# Redesigning a Minibinder Against an IS110 Family Transposase

The target is an IS110 family transposase from Bacilli; the sequence shown may be one domain of it.

Target sequence: MLYVGIDVAKNKHDVTVIDNTGKMVLNPITITNRKQGFELLHNTLKQLNQNCLIAMEDTGHYALNLLTFLHQNNYQIYTYNPLLIKEFTKSLSLRKTKTDKKDA

Starting binder, 76 residues: SEKKILKFLKKNLKKIKKAGGKIRSSSGFEFEFSSGGEKLSMRELMYLVAAVDAFKKSKSPKFRKQVQKVFKKIQQ

This is the structural model for those sequences.
């Protein structure tokens, strides 16, 4: 099992791959936020020939194309969505998300 | 391994607790933890995701109970 961390940005994504002992499997890579960059990532992960668990930040539109591509290629993905600081008092009132109830 | 996941969670409990956010799987499973002011590093996020995935998939009652105990502390 490999763990893949993706740091999402507007024009590029930085990718880190570690194994289940926490050891880096390859030097970190940067891919463009375009189909060619997505294909480079996919081919790199295929060559490692192990099951991957992908962790990436959900930054909205910048992540959307990569997320769609990875999903279409049947990767197991977890997204992280940090709480907005300016909405801190509203988050204490526990604003509902649609997924807490519907994911059973 | 499950032993290494538990070691990570216990060692990093304070950092994870101080971080804020929500982790969502592509299947729609969610783990929400308390808001803080600190950011998780990418490595810490990758290990936390590994812990959430292992908890979801594990059939070991002992492992699930141990992880659940740590998750409850993170979510307080």
């Amino acid at each position: 099992m490999l763990y893949v961390g993706i740091d999402v940005a507007k024009n590029k994504h930085d990718v880190t791959v570690i194994d289940n002992t926490g050891k880096m499997v390859l030097n970190p890579i940067t891919i463009t936020n375009r189909k060619q960059g997505f294909e480079l990532l996919h081919n790199t992960l295929k060559q490692l020939n192990q099951n991957c668990l992908i962790a990436m930040e959900d930054t909205g539109h910048y992540a959307l194309n990569l997320l769609t591509f990875l999903h279409q290629n049947n990767y197991q993905i977890y997204t992280y969505n940090p709480l907005l600081i300016k909405e801190f008092t509203k988050s204490l009132s526990l604003r509902k998300t649609k997924t807490d109830k519907k994911d059973a | 391994s499950e032993k290494k996941i538990l070691k990570f969670l216990k060692k990093n409990l304070k950092k994870i607790k101080k971080a804020g956010g929500k982790i969502r799987s592509s299947s729609g499973f969610e783990f929400e933890f308390s808001s803080g002011g600190e950011k998780l590093s990418m490595r810490e996020l990758m290990y936390l995701v590994a812990a959430v995935d292992a908890f979801k998939k594990s059939k070991s009652p002992k492992f699930r109970k141990q992880v659940q105990k740590v998750f409850k502390k993170i979510q307080q």

The structures are computed models, and the binding outcomes are judged from those modelled interfaces, not measured.

1. Round 1 made two substitutions in the starting design, G21S and R43D. Binder G21, in the first strand, made only slight contact with target Y80, N81, P82 and L83. Binder R43, in the second helix, used its side chain to hydrogen-bond to the backbone of target G22. Predicted affinity was far lower, and the starting design remained the running best. The model no longer placed the binder reliably. Aspartate reverses the charge at position 43, which may have contributed, but the pair was not separated.

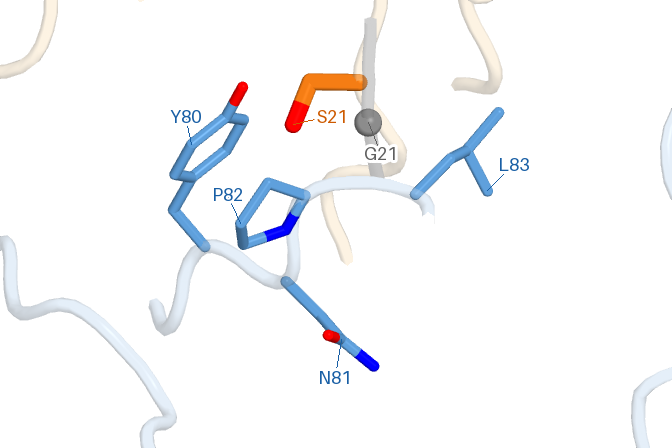
The G21S substitution near target Y80, N81, P82 and L83, laid onto the earlier design's pose, with the old side chain gray, the new one orange and the target's residues blue. In every panel, a dashed line is a polar contact in that particular model; the text follows the consensus of the predictions, so the two can differ.

2. Round 2 combined E30I, A50L and D53R. Binder E30 had no steady contact with the target. In the second helix, A50 packed on target Y3, while D53 lay against L53 and Y78 and hydrogen-bonded to Q76 and Y78. The combination was predicted to be strongly deleterious, so it was not carried forward. No dependable pose came back. One plausible factor is D53R, which replaces a small acid with a long, positively charged side chain amid those polar contacts.

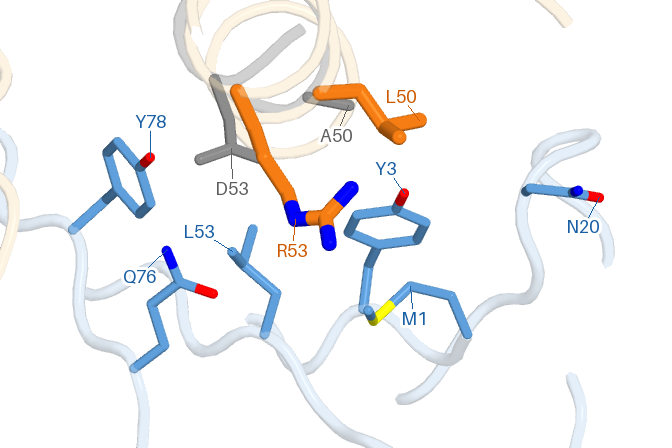
The D53R and A50L substitutions, with target M1, Y3, N20, L53, Q76 and Y78.

3. Round 3 joined R24L + M46N. Binder R24, in the first strand, was held to target T79 by backbone hydrogen bonds. M46, in the second helix, packed on target Y3, V4, G5, T16 and I18. These changes were predicted to destabilize the complex severely, leaving the running best as it was. With no trustworthy pose, new contacts cannot be read. Asparagine's polar side chain is probably a poor substitute for methionine beside V4 and I18, although R24L may share the blame.

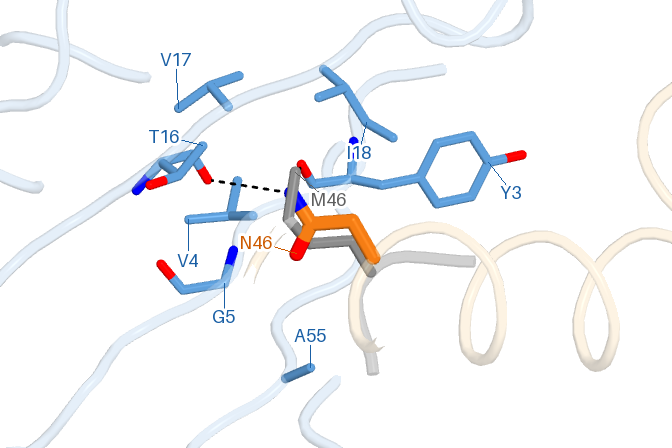
The M46N substitution, with target Y3, V4, G5, T16, V17, I18 and A55.

4. Round 4 tested L45Q with V49I, both in the second helix. Binder L45 packed on target Y80, and V49 packed on L53, A55 and Y78. Predicted affinity was lower, though the drop was less severe than in the earlier rounds, and the running best was retained. The pose was again uncertain. A likely contributor is L45Q, which puts a polar amide where a hydrophobic side chain had covered the tyrosine ring.

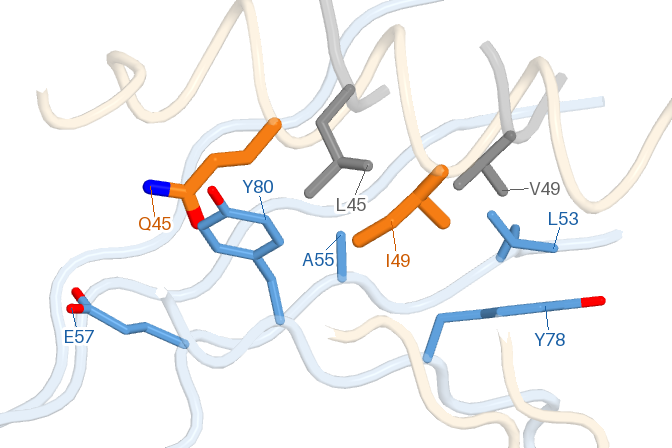
The V49I and L45Q substitutions, with target L53, A55, E57, Y78 and Y80.

5. Round 5 introduced K22R + S35F. Binder K22, in the first strand, formed a backbone-to-backbone hydrogen bond with target N81. S35, in a loop, made slight contact with L83. The pair was predicted to be beneficial, and it became the new running best. R22 kept the backbone bond to N81, while F35 made slight contact with target K86 instead, in a somewhat shifted pose. These contacts alone do not explain the gain.

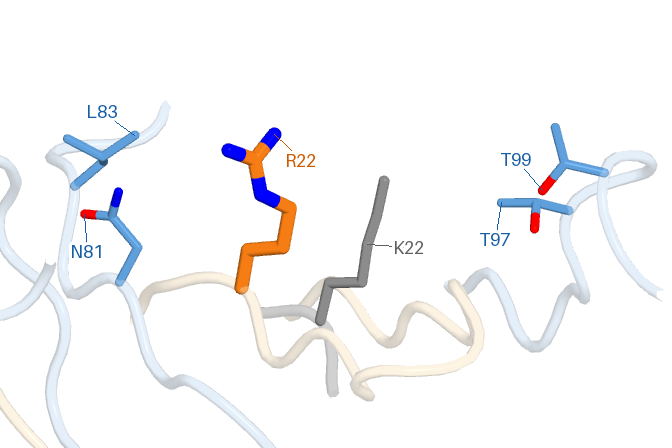
The K22R substitution, with target N81, L83, T97 and T99.

6. Round 6 brought together K4R, R22K, F33Y and K57L, returning position 22 to lysine. Binder K4 packed on target T21 and hydrogen-bonded to its backbone; R22 paired with N81 through backbone; F33 packed on Y80; and K57 hydrogen-bonded to Q76. The set was predicted to destabilize the complex by a large margin, and the round 5 design stayed in place. Its pose was unreliable. Leucine's side chain cannot hydrogen-bond, so K57L probably cost the link to Q76, but four changes came at once.

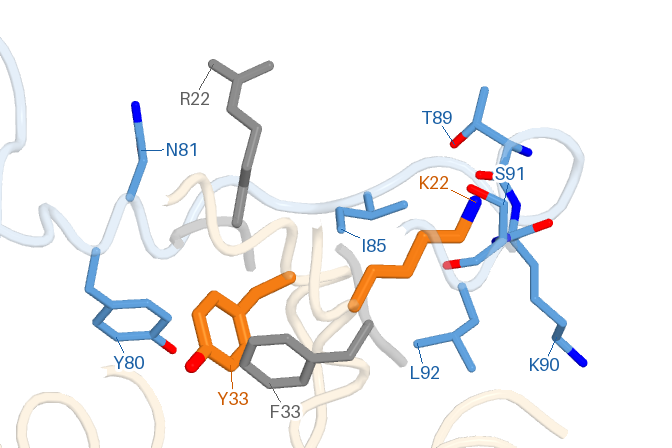
The F33Y and R22K substitutions laid onto the earlier design's pose, with target Y80, N81, I85, T89, K90, S91 and L92.

7. Round 7 made G21F, F29R, F33H and F35E. Binder G21 lightly touched target Y80 through L83. F29, in the second strand, packed on target R95; F33 packed on Y80; and F35 made slight contact with K86. Predicted affinity was much lower, and none of the four changes was kept. The interface could not be modelled with confidence. F29R would bring a positive charge toward target R95, so repulsion is one possible reason.

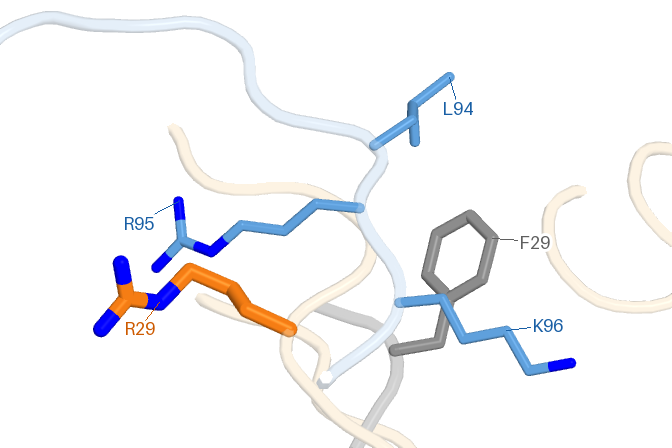
The F29R substitution laid onto the earlier design's pose, with target L94, R95 and K96.

8. Round 8 paired F29M with E32Y, both in the second strand. Binder F29 packed on target R95, whereas E32 had no steady partner on the target. The result was predicted to be highly deleterious, and the running best did not change. No settled pose emerged for either new side chain. Methionine is still hydrophobic, and the earlier contacts do not show why the loss was so large or which substitution drove it.

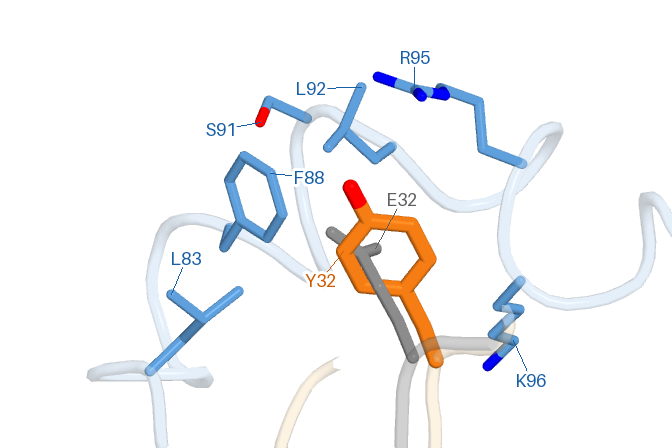
The E32Y substitution, with target L83, F88, S91, L92, R95 and K96.

9. Round 9 applied G20S + V52L. Binder G20, in a loop, made a hydrogen bond to target Y80 through its own backbone. V52, in the second helix, packed on target Y78. Predicted affinity was higher, so both substitutions entered the running best. S20 preserved the backbone bond to Y80, while L52 made only slight contact with Y78. The listed contacts therefore offer no clear reason for the improvement.

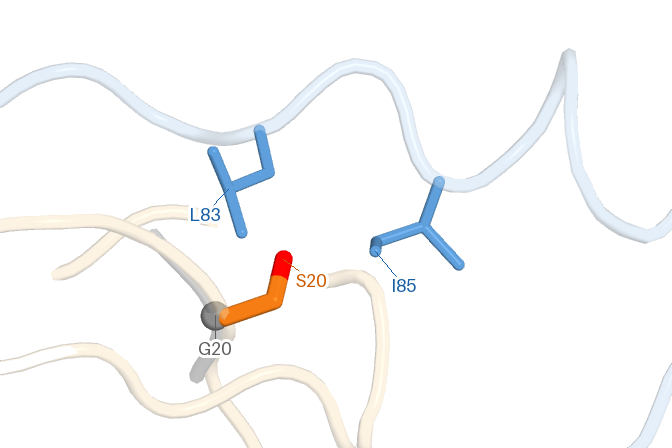
The G20S substitution, with the old binder laid onto the new pose, and target L83 and I85.

10. Round 10 placed L45I and L52R in the second helix. Binder L45 packed on target A55 and Y80, and L52 lightly touched Y78. The pair was predicted to be strongly deleterious and was dropped. I45 kept Y80 but lost A55, while R52 packed on Y78. As the pose shifted, K4 gained a bond to the backbone of T21, and M42 packed on A55 and M56. However, R43 lost its bond to G22, M46 lost T16 and V49 lost A55. The lost packing may have outweighed the gains.

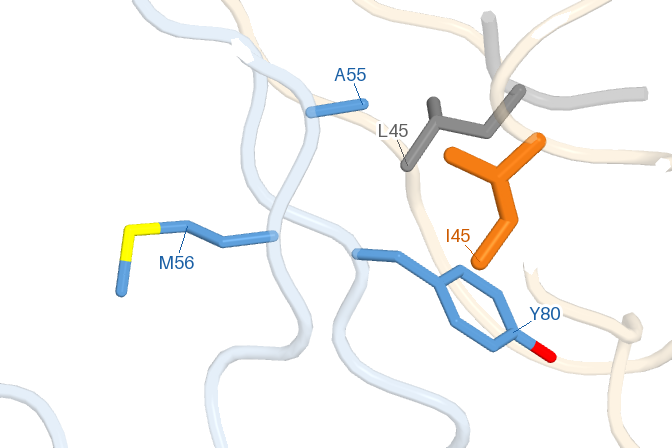
The L45I substitution, with target A55, M56 and Y80.

11. Round 11 changed two loop residues, S27L and L40N. Binder S27 had no steady target contact. L40 packed on target Y80 and also hydrogen-bonded to it through the binder's backbone. Together they were predicted to destabilize the complex greatly, and the round 9 design remained the reference. The pose became untrustworthy. Polar asparagine is probably less suited than leucine to covering the aromatic ring of Y80, though S27L was not tested separately.

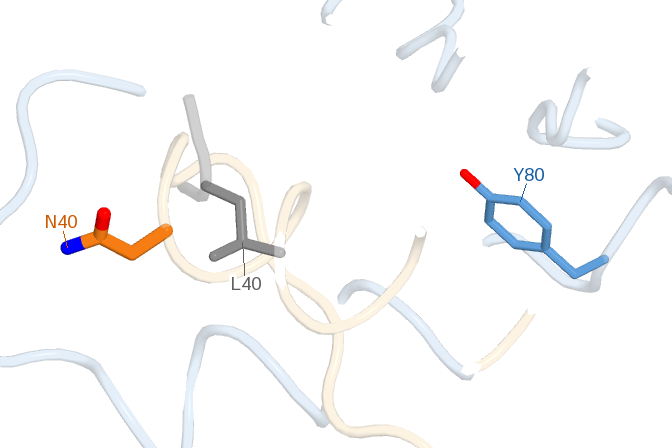
The L40N substitution, with target Y80.

12. Round 12 combined K11R, R22K, Y47A and Q68R. Binder K11, in the first helix, and Q68, in the third, lacked steady target contacts. R22 held its backbone pairing with target N81, and Y47 lightly touched I18 and G22. The set was predicted to stabilize the complex and became the running best. R11 gained a hydrogen bond to the backbone of T21. K22 kept the N81 pairing despite lying near positively charged R95, while A47 and R68 made no steady contact. Elsewhere, K4 packed on N20, F8 on I18 and F29 on Y78. The new R11 bond may have helped, but it was not isolated.

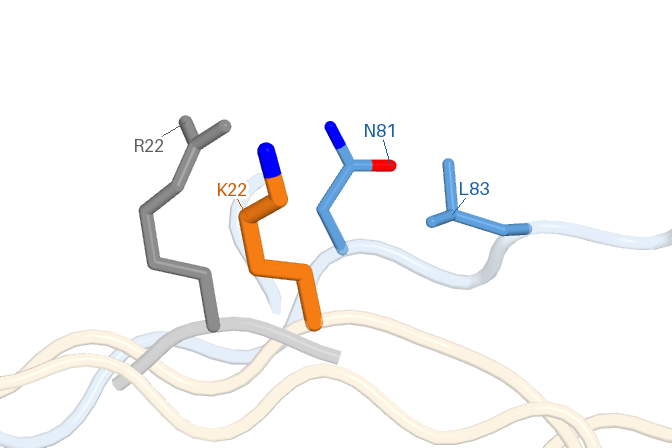
The R22K substitution, with target N81 and L83.

13. Round 13 made F8E, R24L, F31K and Q75V. Binder F8 packed on target I18, T21 and G22; R24 paired with T79 through backbone; F31 packed on L92 and L94; and Q75 packed on L92. Predicted affinity was far lower, and the round 12 design was retained. The model gave no dependable interface. F8E and F31K both put charge where hydrophobic rings had met the target, a plausible cause that this combination cannot prove.

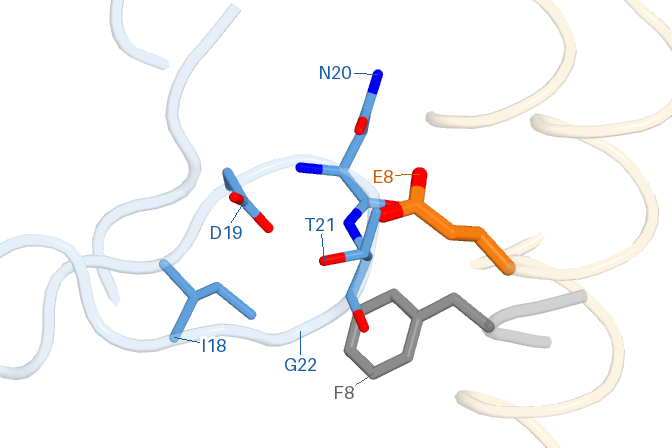
The F8E substitution laid onto the earlier design's pose, with target I18, D19, N20, T21 and G22.

14. Round 14 joined S20R, I23F, F29Q and F35E. Binder S20 made its backbone bond to target Y80. I23 packed on Y78 and Y80, F29 on Y78 and L94, and F35 on L92. This combination was predicted to be severely deleterious, so the running best was unchanged. Its placement was uncertain. F29Q may have weakened the hydrophobic contact with Y78 and L94, but the other three changes cloud the picture.

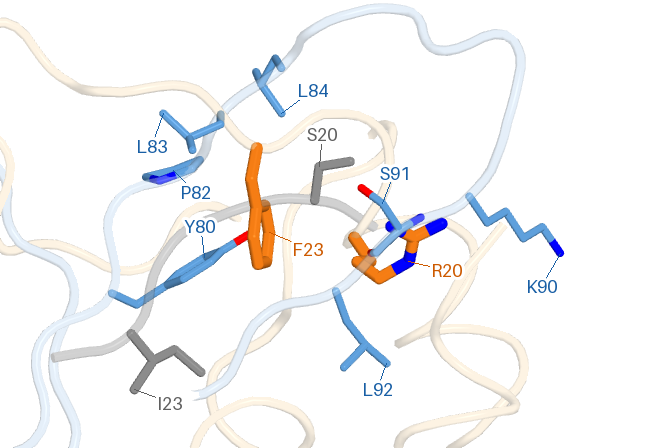
The S20R and I23F substitutions laid onto the earlier design's pose, with target Y80, P82, L83, L84, K90, S91 and L92.

15. Round 15 tested S20G, F35S and R43I. Binder S20 held target Y80 through backbone, F35 packed on L92, and R43's side chain hydrogen-bonded to the backbone of G22. The set was predicted to be neutral and was not carried forward. G20 kept the Y80 bond, but S35 and I43 had no steady contacts. G28 also lost its backbone bonds to T97, and F29 lost L94. These contacts may therefore contribute little, unless one change masked the cost of another.

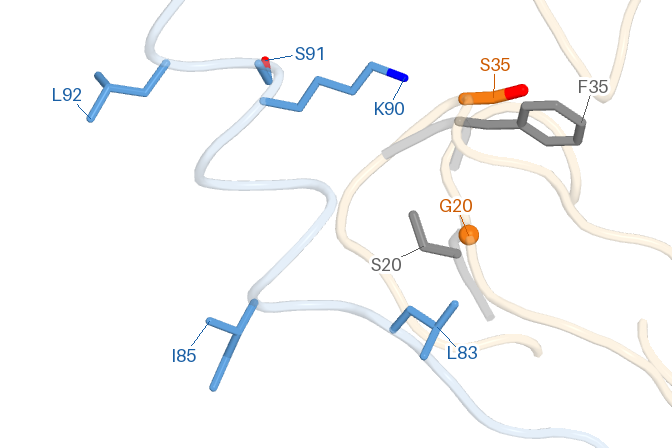
The S20G and F35S substitutions, with target L83, I85, K90, S91 and L92.

16. Round 16 introduced K4E, F29Y, S34R and R43F. Binder K4 packed on target N20; F29 packed on Y78 and L94; S34 paired with S91 through backbone; and R43 bonded to the backbone of G22. The complex was predicted to be much less stable, and the running best stood. No firm pose was available. Losing R43's bond is a weak explanation, since I43 lost it in a neutral combination. The cause remains unresolved.

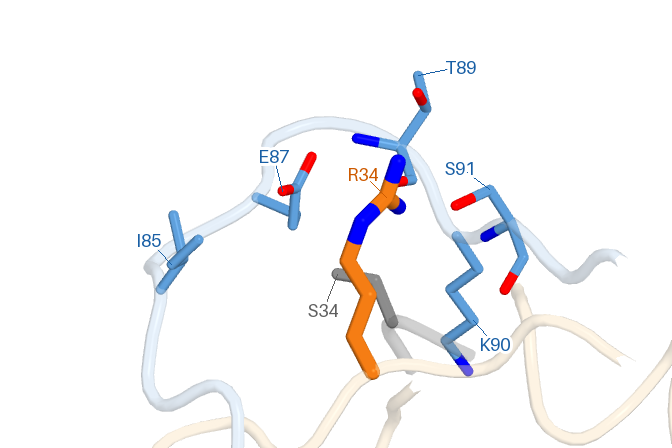
The S34R substitution laid onto the earlier design's pose, with target I85, E87, T89, K90 and S91.

17. Round 17 applied S20K, F31I, L40S and K56R. Binder S20 and L40 both made backbone hydrogen bonds to target Y80, and L40 also packed on it. F31 packed on L92 and L94, while K56 formed a salt bridge with D103. Predicted affinity was greatly reduced, and the set was rejected. K20 kept the Y80 bond and packed on L84, and R56 hydrogen-bonded to Y78, but I31 and S40 had no steady contacts. In the shifted pose, G28 lost T97 and F29 lost Y78. The loss of hydrophobic packing is the likeliest reason.

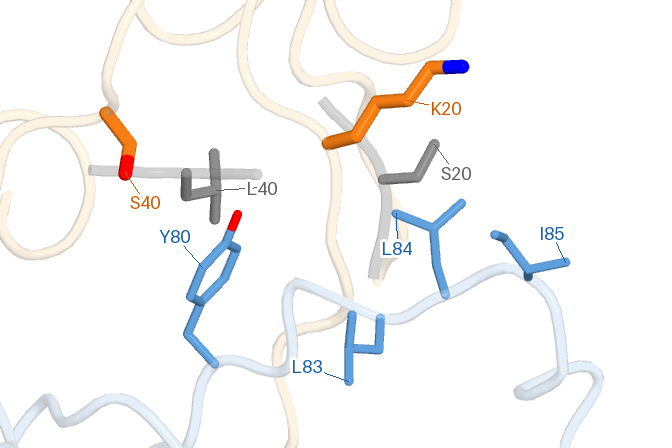
The S20K and L40S substitutions, with target Y80, L83, L84 and I85.

18. Round 18 combined F35S, M42R and F55E. Binder F35 packed on target L92, M42 on G5, I6 and D7, and F55 on L94. The set was predicted to be beneficial and replaced the running best. S35 and E55 made no steady contacts, and some bonds from S26 and G28 disappeared. R42, however, formed a salt bridge with D7, hydrogen-bonded to T16 and packed on G5, D7 and D14. Its positive charge suits those two acids, a plausible but unisolated source of the gain.

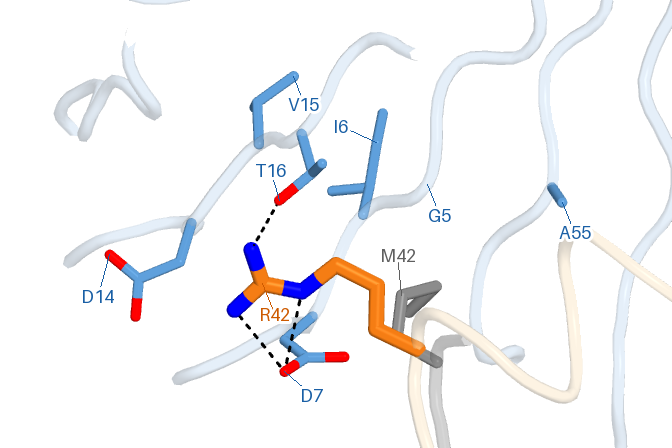
The M42R substitution, with target G5, I6, D7, D14, V15, T16 and A55.

The round 18 design was the overall best, with predicted affinity far higher than that of the start. It differs from the start by K11R, G20S, M42R, Y47A, V52L, F55E and Q68R.

Final binder: SEKKILKFLKRNLKKIKKASGKIRSSSGFEFEFSSGGEKLSRRELMALVAALDAEKKSKSPKFRKQVRKVFKKIQQ

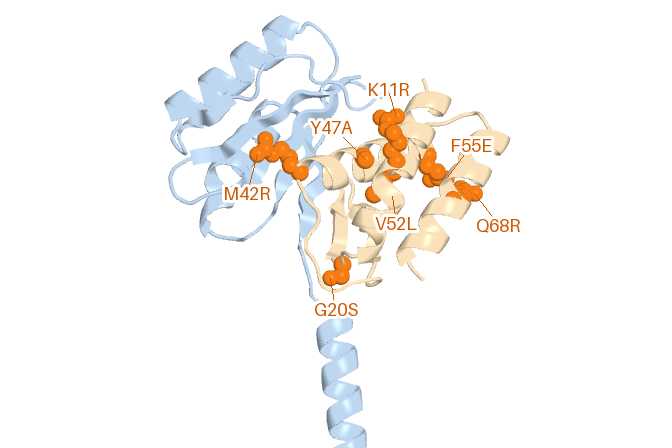
The whole final complex, with the target pale blue, the binder pale orange and the side chains that differ from the start shown as orange spheres.

What this target wants from a binder

The predictions favor a second helix that is hydrophobic where it meets the target's strands. Binder L45, M46, V49 and A50 cover target Y3, V4, I18, L53, A55, Y78 and Y80, and every combination that altered one of them scored worse in prediction. Nearby, D53 should probably stay acidic for its contacts with Q76 and Y78. Arginine at position 42 is favored beside D7 and D14, while leucine is preferable to arginine at position 52, as far as paired changes can show.

The first strand needs its backbone pairing with target I77, T79 and N81. Position 22 accepts lysine or arginine because both preserve that pairing. Position 24 is best left as arginine: leucine appeared in two failed combinations, for reasons the contacts do not reveal. Position 20 tolerates glycine or serine, whereas arginine and lysine appeared only in losing sets.

Hydrophobic side chains are the safer choice at F8, F29, F33 and L40, around target I18, Y78 and Y80. Positions 35 and 43 are more forgiving: serine at 35 and isoleucine at 43 were tolerated in a neutral set, but acidic replacements at either position appeared only in losing ones. Arginine at 11 is a reasonable choice for reaching the backbone of T21.

Above all, the predictions advise against putting charged or polar groups into the hydrophobic contacts, or positive charge beside target R95. Most substitutions were tested together, so these are preferences to examine one at a time, not settled rules.